# Substitutions in a minibinder against a DNA partitioning protein

The target is a DNA partitioning protein.

Target sequence: MILTVGNTKGGVGKSTIALQLALGLSIDGSRVWLVDGDRQKTAIGAITARADSGRPMIAASAYDDGPTLRAQVMQQRGAYDHIVIDAGGRDSTALRGALTVSDAVLIPFAPRSFDVWALKDMSDLVIESRSIADLQALAFVNKADAQGSENREAAEALADYPALALLDVRVTNRKVFADASGAGLHVEEMKRRNTVACAEIDRLKAALFSAESIAS

Starting binder sequence: MASEEIKLAKDMIQQVKDFSHIEDRPVKSEDGEQYLLILKSKDGDTLVLGSPDFSEEDVEEIIKIVEEAQ

This is the structural model for those sequences.
């Protein structure tokens, strides 16, 4: 499966989610390639930091330019079980390129960062990409409050954007996600396991990848 | 042999003409020894290789390809 984790808006935890999904798939025994299409290069930086952890590495690359990202993913799509692409930004050619080669786009958004322009921008990009190939477009609440009503608010916000489907999963706002990302680790690899954080990532992963064929 | 990593490196070096070798080193893991290789271009394109099958011989082959493309 080729999955883009993407949003035109920053601060939604996109790179953290991309890293957690890529590492989780690798821990499950899949061959995974992590592609960093974000200008901040947070995901590639995290994988570089992983080298000091004693954990098995994964292949990763970073591209500033959408045509290069697209060409590389197209050439390599048969060599990996999964390709996870971290791409974002309002004027990002990398995000546009990523959507043209992906089976799905996962759109994290934070409750306090609901941005009508980001939802419209993502809806428009998905509709444009669907003119070429089938693209699943899946949104979810990231950085949620543990007891918040964010899923209902998210459903109301997405009612005007039928191109985007809301996943019935959420990831709460937890310090362990930032700590794991800074170390280049999956939350399961942290010295003190946060079993709830691990379960949240596992549910998100299952919602995206559990329907994959035995070829994955 | 990590043929997937070799192919990724060859294809990226062909697409991005100004790659240079930045770092290579052994990385010890729970499953034994593996190798890290980092390549970067002037424009910031980056390749980080290191999977359970990625060996010292694979690193040497890729570095040779990068140097020959200079």

All structures and binding effects described here are computed, not measured.

## L8->A

The L8->A mutant is assessed for binding, and the prediction is a large loss relative to the starting design. In the binder's first helix, L8 rests against target W33 and Q76. With alanine there, the binder cannot be placed reliably, which suggests that a methyl group is too small to cover the tryptophan.

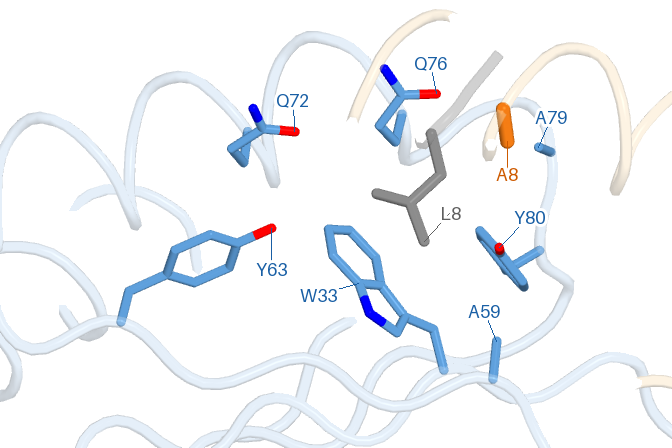
L8->A near target W33 and Q76, with the old side chain in gray, the new one in orange and target residues in blue. Dashes in these pictures mark polar contacts in a single prediction; the text goes by what most predictions agree on, which may be fewer bonds.

## R25->P

Against the target, R25->P makes for a far worse predicted binder. R25, in the binder's first strand, forms a salt bridge with target D52, and the mutant has no dependable bound model. Proline both removes the charge and fits poorly in strands, so either effect could be responsible.

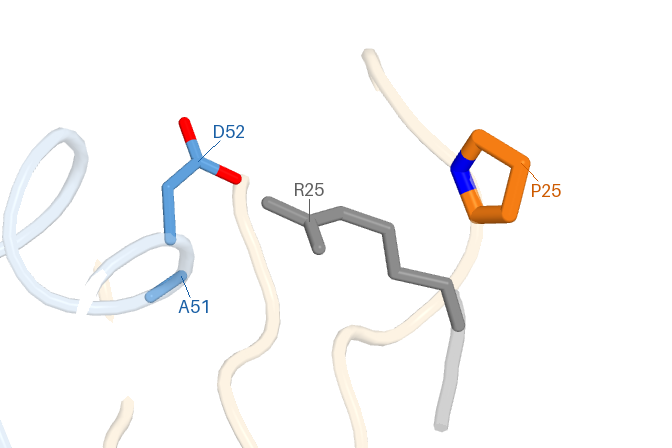
R25->P laid onto the earlier design's pose, beside target A51 and D52.

## D11->S

If the binder carries D11->S, it is expected to bind less strongly. Helical D11 hydrogen-bonds to target Q76, lies against Q75 and bonds to Q72 through its own backbone. The mutant's placement is uncertain, but serine may be too short to reach Q76.

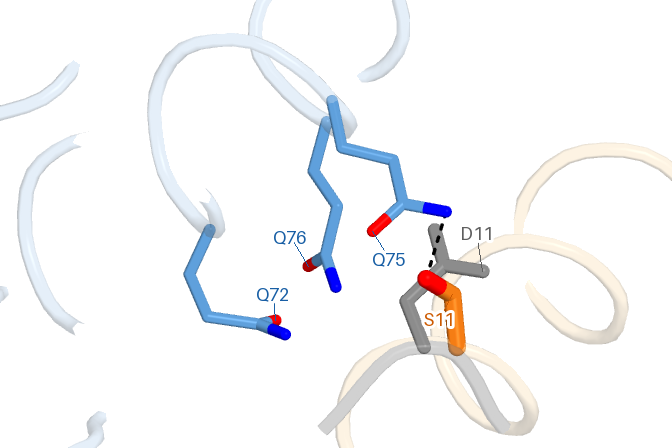
D11->S with target Q72, Q75 and Q76.

## D45->N

The D45->N substitution enhances predicted affinity. In the binder's third strand, D45 hydrogen-bonds to the backbone of target D64, bringing two negative charges close together. Asparagine keeps that bond without the charge, so relief of repulsion is the likely benefit. Although binder Q34 loses its bond to the backbone of target R55, this becomes the best design so far.

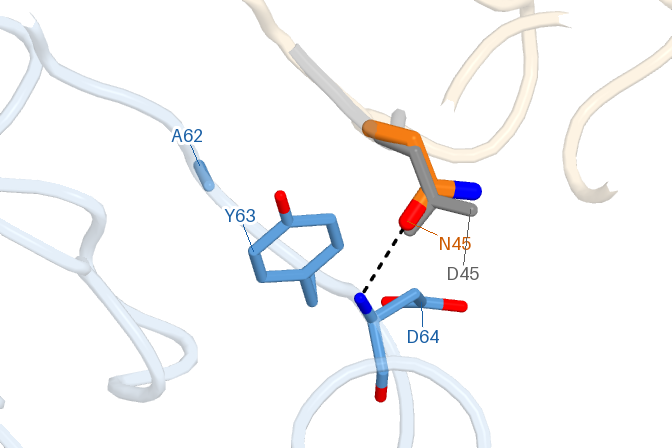
D45->N beside target A62, Y63 and D64.

## D11->R

For D11->R, computed binding shows a large loss relative to the best design so far. The aspartate sits among target Q72, Q75 and Q76, whereas the arginine mutant finds no convincing placement. A long, positive side chain probably cannot reproduce the aspartate's fit among these glutamines.

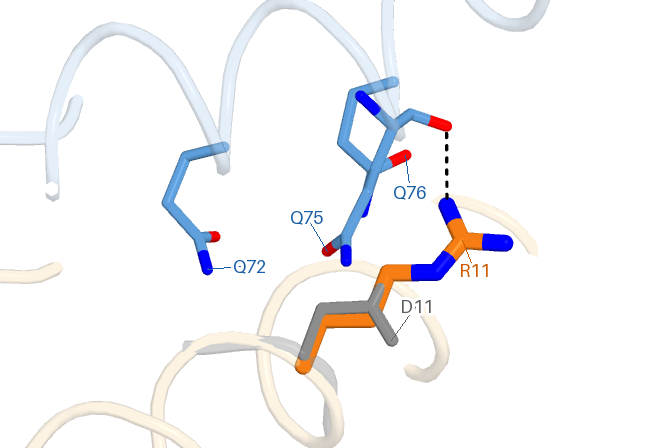
D11->R with target Q72, Q75 and Q76.

## E30->D

E30->D makes for an essentially unchanged binder in the prediction. Binder loop residue E30 pairs backbone to backbone with target G54 and lies along R55, forming a salt bridge. The shorter aspartate only grazes G54, and binder V48 loses contact with target I47. The contacts do not explain why this costs so little. E30 is retained.

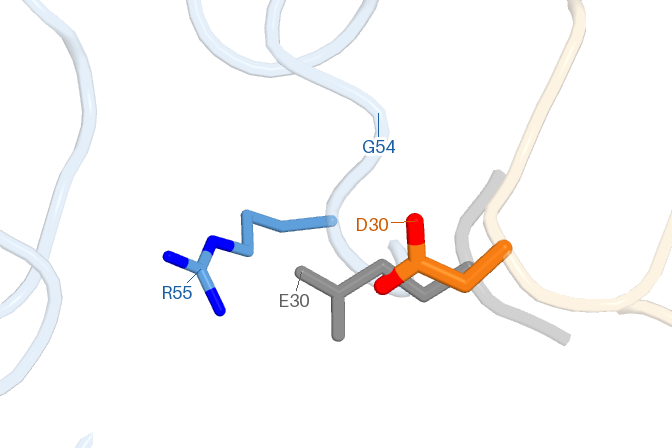
E30->D beside target G54 and R55.

## Q15->S/D31->S/L47->A

With Q15->S/D31->S/L47->A, the binder is expected to bind far less strongly. Binder Q15 hydrogen-bonds to target Q72, while loop residue D31 only brushes target P56, and strand residue L47 skims target A60 and S61. No reliable complex emerges for the mutant. Losing the Q15 bond or disturbing the binder's fold could matter, but the three effects cannot be separated.

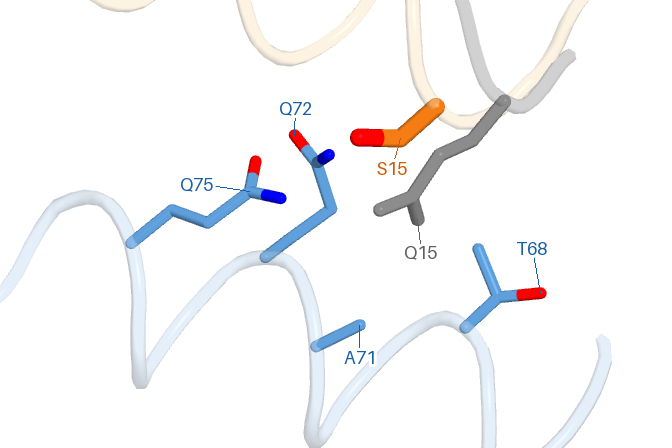
Q15->S laid onto the earlier design's pose, near target T68, A71, Q72 and Q75.

## M12->N

The M12->N substitution greatly enhances modelled affinity. In the binder's first helix, M12 rests on target Y63 and bonds to Q72 through its backbone. Asparagine keeps both interactions, settles against Q72 and adds hydrogen bonds to Y63 and Q72. Its amide plausibly satisfies polar groups that methionine cannot.

Elsewhere, binder E4 shifts from target A79 to Y80, and binder Q34 regains its bond to target R55. Binder N45 loses its bond to target D64, and binder V48 leaves target I47. N12 joins N45 in the best design so far.

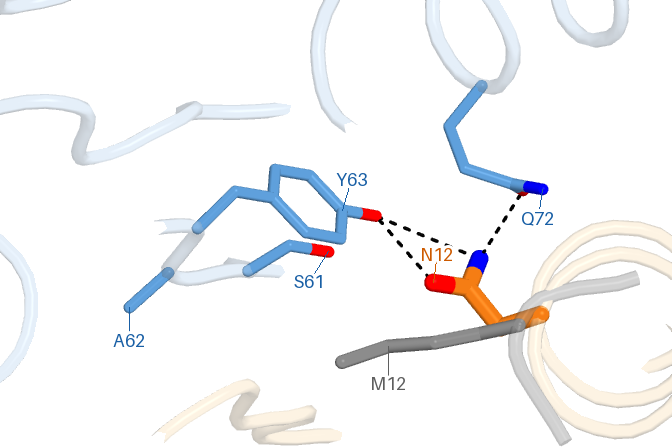
M12->N with target S61, A62, Y63 and Q72.

## S51->A

Binding is next assessed for S51->A, and the result is a large predicted loss. Binder loop residue S51 makes only a glancing contact with target M57, yet the mutant has no trustworthy bound arrangement. So slight a contact does not explain the loss.

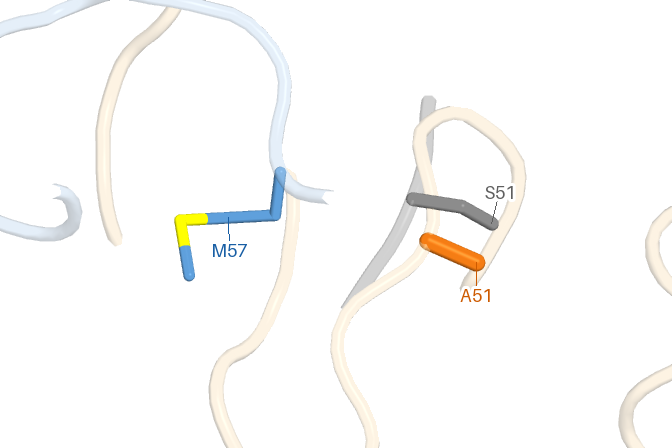
S51->A beside target M57.

## E4->A/S29->T/S51->A

Against the target, E4->A/S29->T/S51->A makes for a better predicted binder. In the binder's first helix, A4 gives up the glutamate's salt bridge to target R31 and its backbone bond to Y80, but stays against that tyrosine, which binder E5 now also packs against. In the loops, T29 sits against target G54 and R55, which serine only grazes, while binder A51 still just skims target M57.

Binder Q34, L36 and P52 lose interactions with target R55, A51 and P56, respectively. The new packing may outweigh these losses, but no single substitution can take the credit. All three are carried forward, including S51->A, whose cost evidently depends on its context.

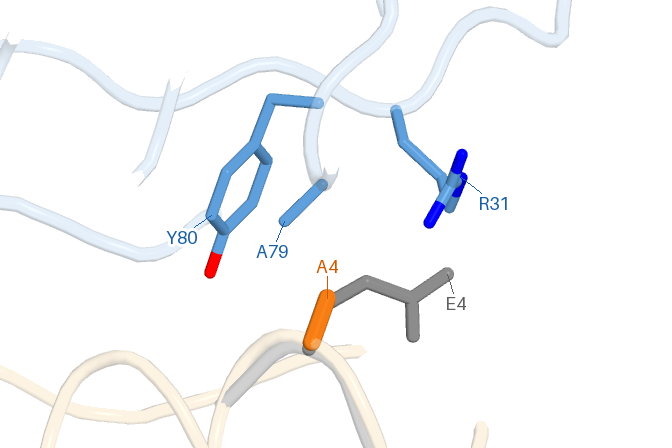
E4->A with target R31, A79 and Y80.

## L8->H

If the binder takes L8->H, it is predicted to bind far less strongly. Histidine keeps the leucine's contacts with target W33 and Q76 and adds packing and a hydrogen bond to Y80. However, binder A4 and E5 lose their hold on Y80, and new packing by binder L36 and L49 does not compensate. Together with L8->A, this suggests that the site needs both bulk and hydrophobic character.

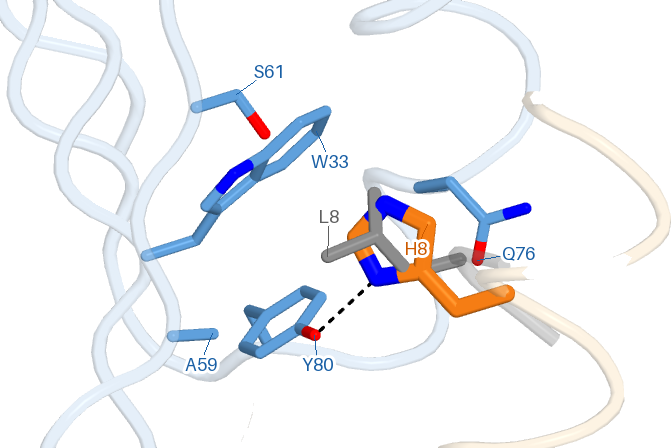
L8->H among target W33, Q76 and Y80.

## D11->S/N12->I/V16->H

The D11->S/N12->I/V16->H substitutions sharply reduce predicted affinity. Binder S11 bonds to target Q72 and Q75 but not Q76, and binder K7 loses its bond to the Q75 backbone. I12 still lies against target Y63 and Q72, without the hydrogen bonds. In the following loop, H16 makes fuller contact with target T68 than valine does. This and other added packing apparently cannot replace the lost polar interactions, though the individual costs are unresolved.

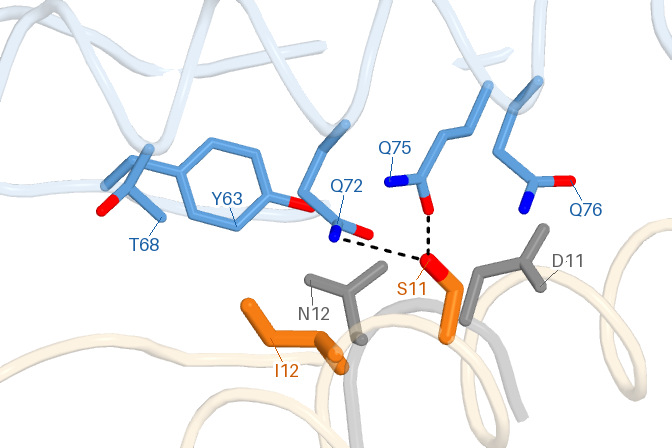
N12->I and D11->S with target Y63, T68, Q72, Q75 and Q76.

## L36->I

For the L36->I mutant, computed binding falls below that of the best design so far. In the binder's second strand, isoleucine presses on target A51 and M57, which leucine hardly reaches, and binder V48 regains target I47. However, binder G50 loses its backbone pairing with target A59, which may matter more than the extra packing.

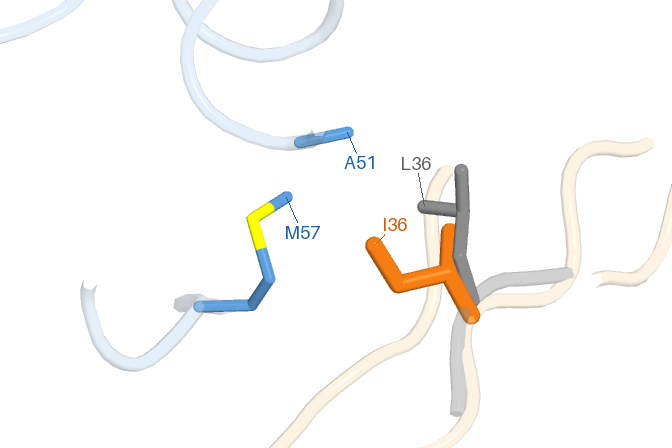
L36->I beside target A51 and M57.

## E5->Y/N12->T/N45->L

E5->Y/N12->T/N45->L makes for a far worse binder in the model. Beforehand, binder E5 hydrogen-bonds to target Y80, N12 bonds to target Y63 and Q72, and N45 rests on that same Y63. The mutant cannot be positioned with confidence, so its contacts are unknown and the loss cannot be assigned to one substitution.

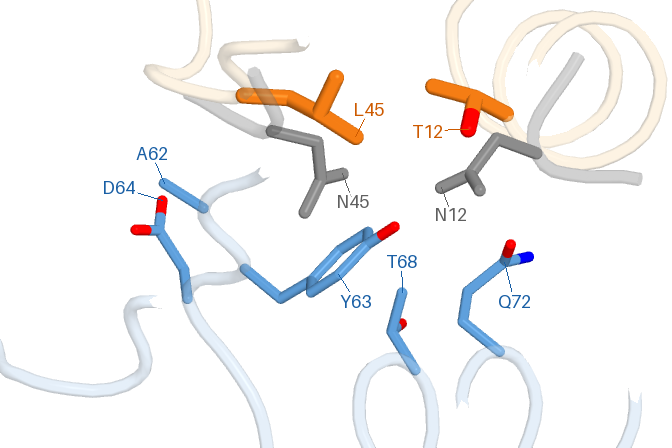
N12->T and N45->L near target Y63, D64 and Q72.

## N12->T

With N12->T alone, the binder is expected to bind far less strongly, so this change could suffice to explain the preceding loss. Threonine still hydrogen-bonds to target Y63 and Q72, but loses the packing against both and the backbone bond to Q72. Binder G50 also unpairs from target A59, while binder V48 gains target I47. The site seems to need asparagine's reach and shape as well as its polarity.

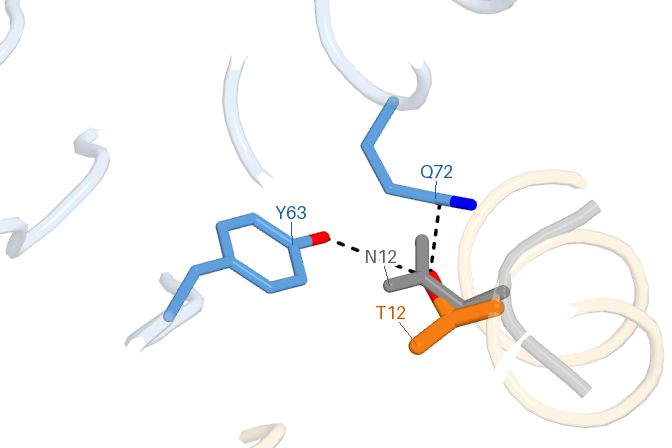
N12->T with target Y63 and Q72.

## D11->S/K28->T/I38->K

The D11->S/K28->T/I38->K substitutions greatly reduce computed affinity. Binder S11 again bonds to target Q72 and Q75 instead of Q76. Binder K7 loses its bond to target Q75, and binder E5 its packing against target Y80. Before and after, binder strand positions 28 and 38 only brush target G54 and T48, respectively. D11->S probably contributes, given its earlier result, but the other two may deepen the loss.

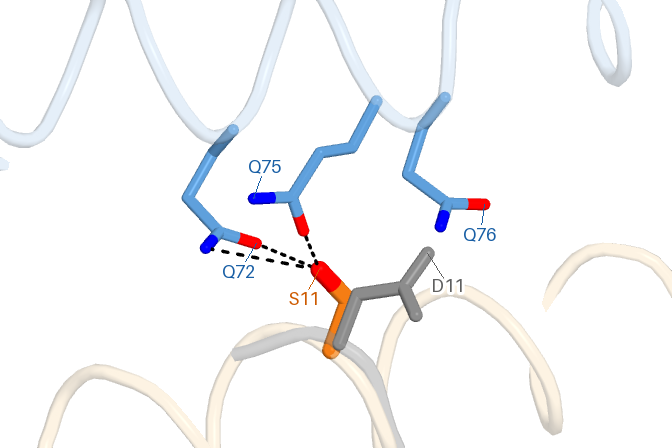
D11->S beside target Q72, Q75 and Q76.

## E4->A/M12->N/S29->T/D45->N/S51->A

These substitutions together give the best design overall, which is predicted to bind far better than the starting design and has a confidently modelled interface.

Final sequence: MASAEIKLAKDNIQQVKDFSHIEDRPVKTEDGEQYLLILKSKDGNTLVLGAPDFSEEDVEEIIKIVEEAQ

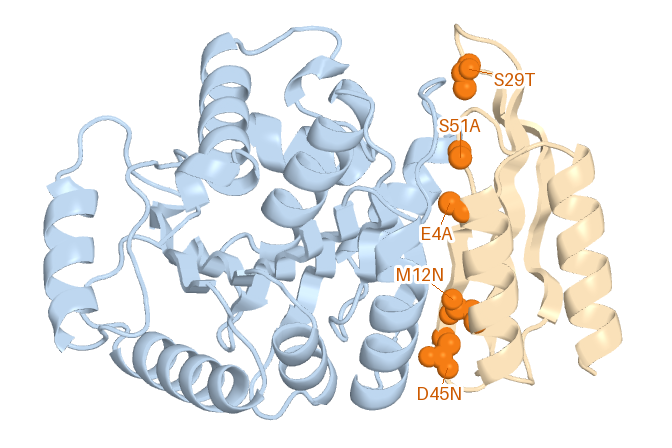
The final complex, with the target in pale blue, the binder in pale orange and side chains that differ from the start as orange spheres.

## What this target wants from a binder

The predictions favor a first helix with a bulky hydrophobic side chain, leucine, at position 8 against target W33, aspartate at 11 bonding to target Q76, and asparagine at 12 engaging target Y63 and Q72. Binder E5, K7 and Q15 extend this hydrogen-bond network.

They also favor preserving the backbone pairing of binder T46, V48 and G50 with target A62, A60 and A59, a neutral amide at position 45 near target D64, and arginine at 25 facing target D52, although only proline is compared there. The salt bridges from binder E4 and E30 appear dispensable.

The models argue against alanine or histidine at binder position 8, serine or arginine at 11, methionine or threonine at 12, proline at 25, isoleucine at 36 and a negative charge at 45. S51->A is disfavored alone but accepted alongside E4->A/S29->T. Extra packing that costs the helix's hydrogen bonds or the backbone pairing is predicted to be a poor trade.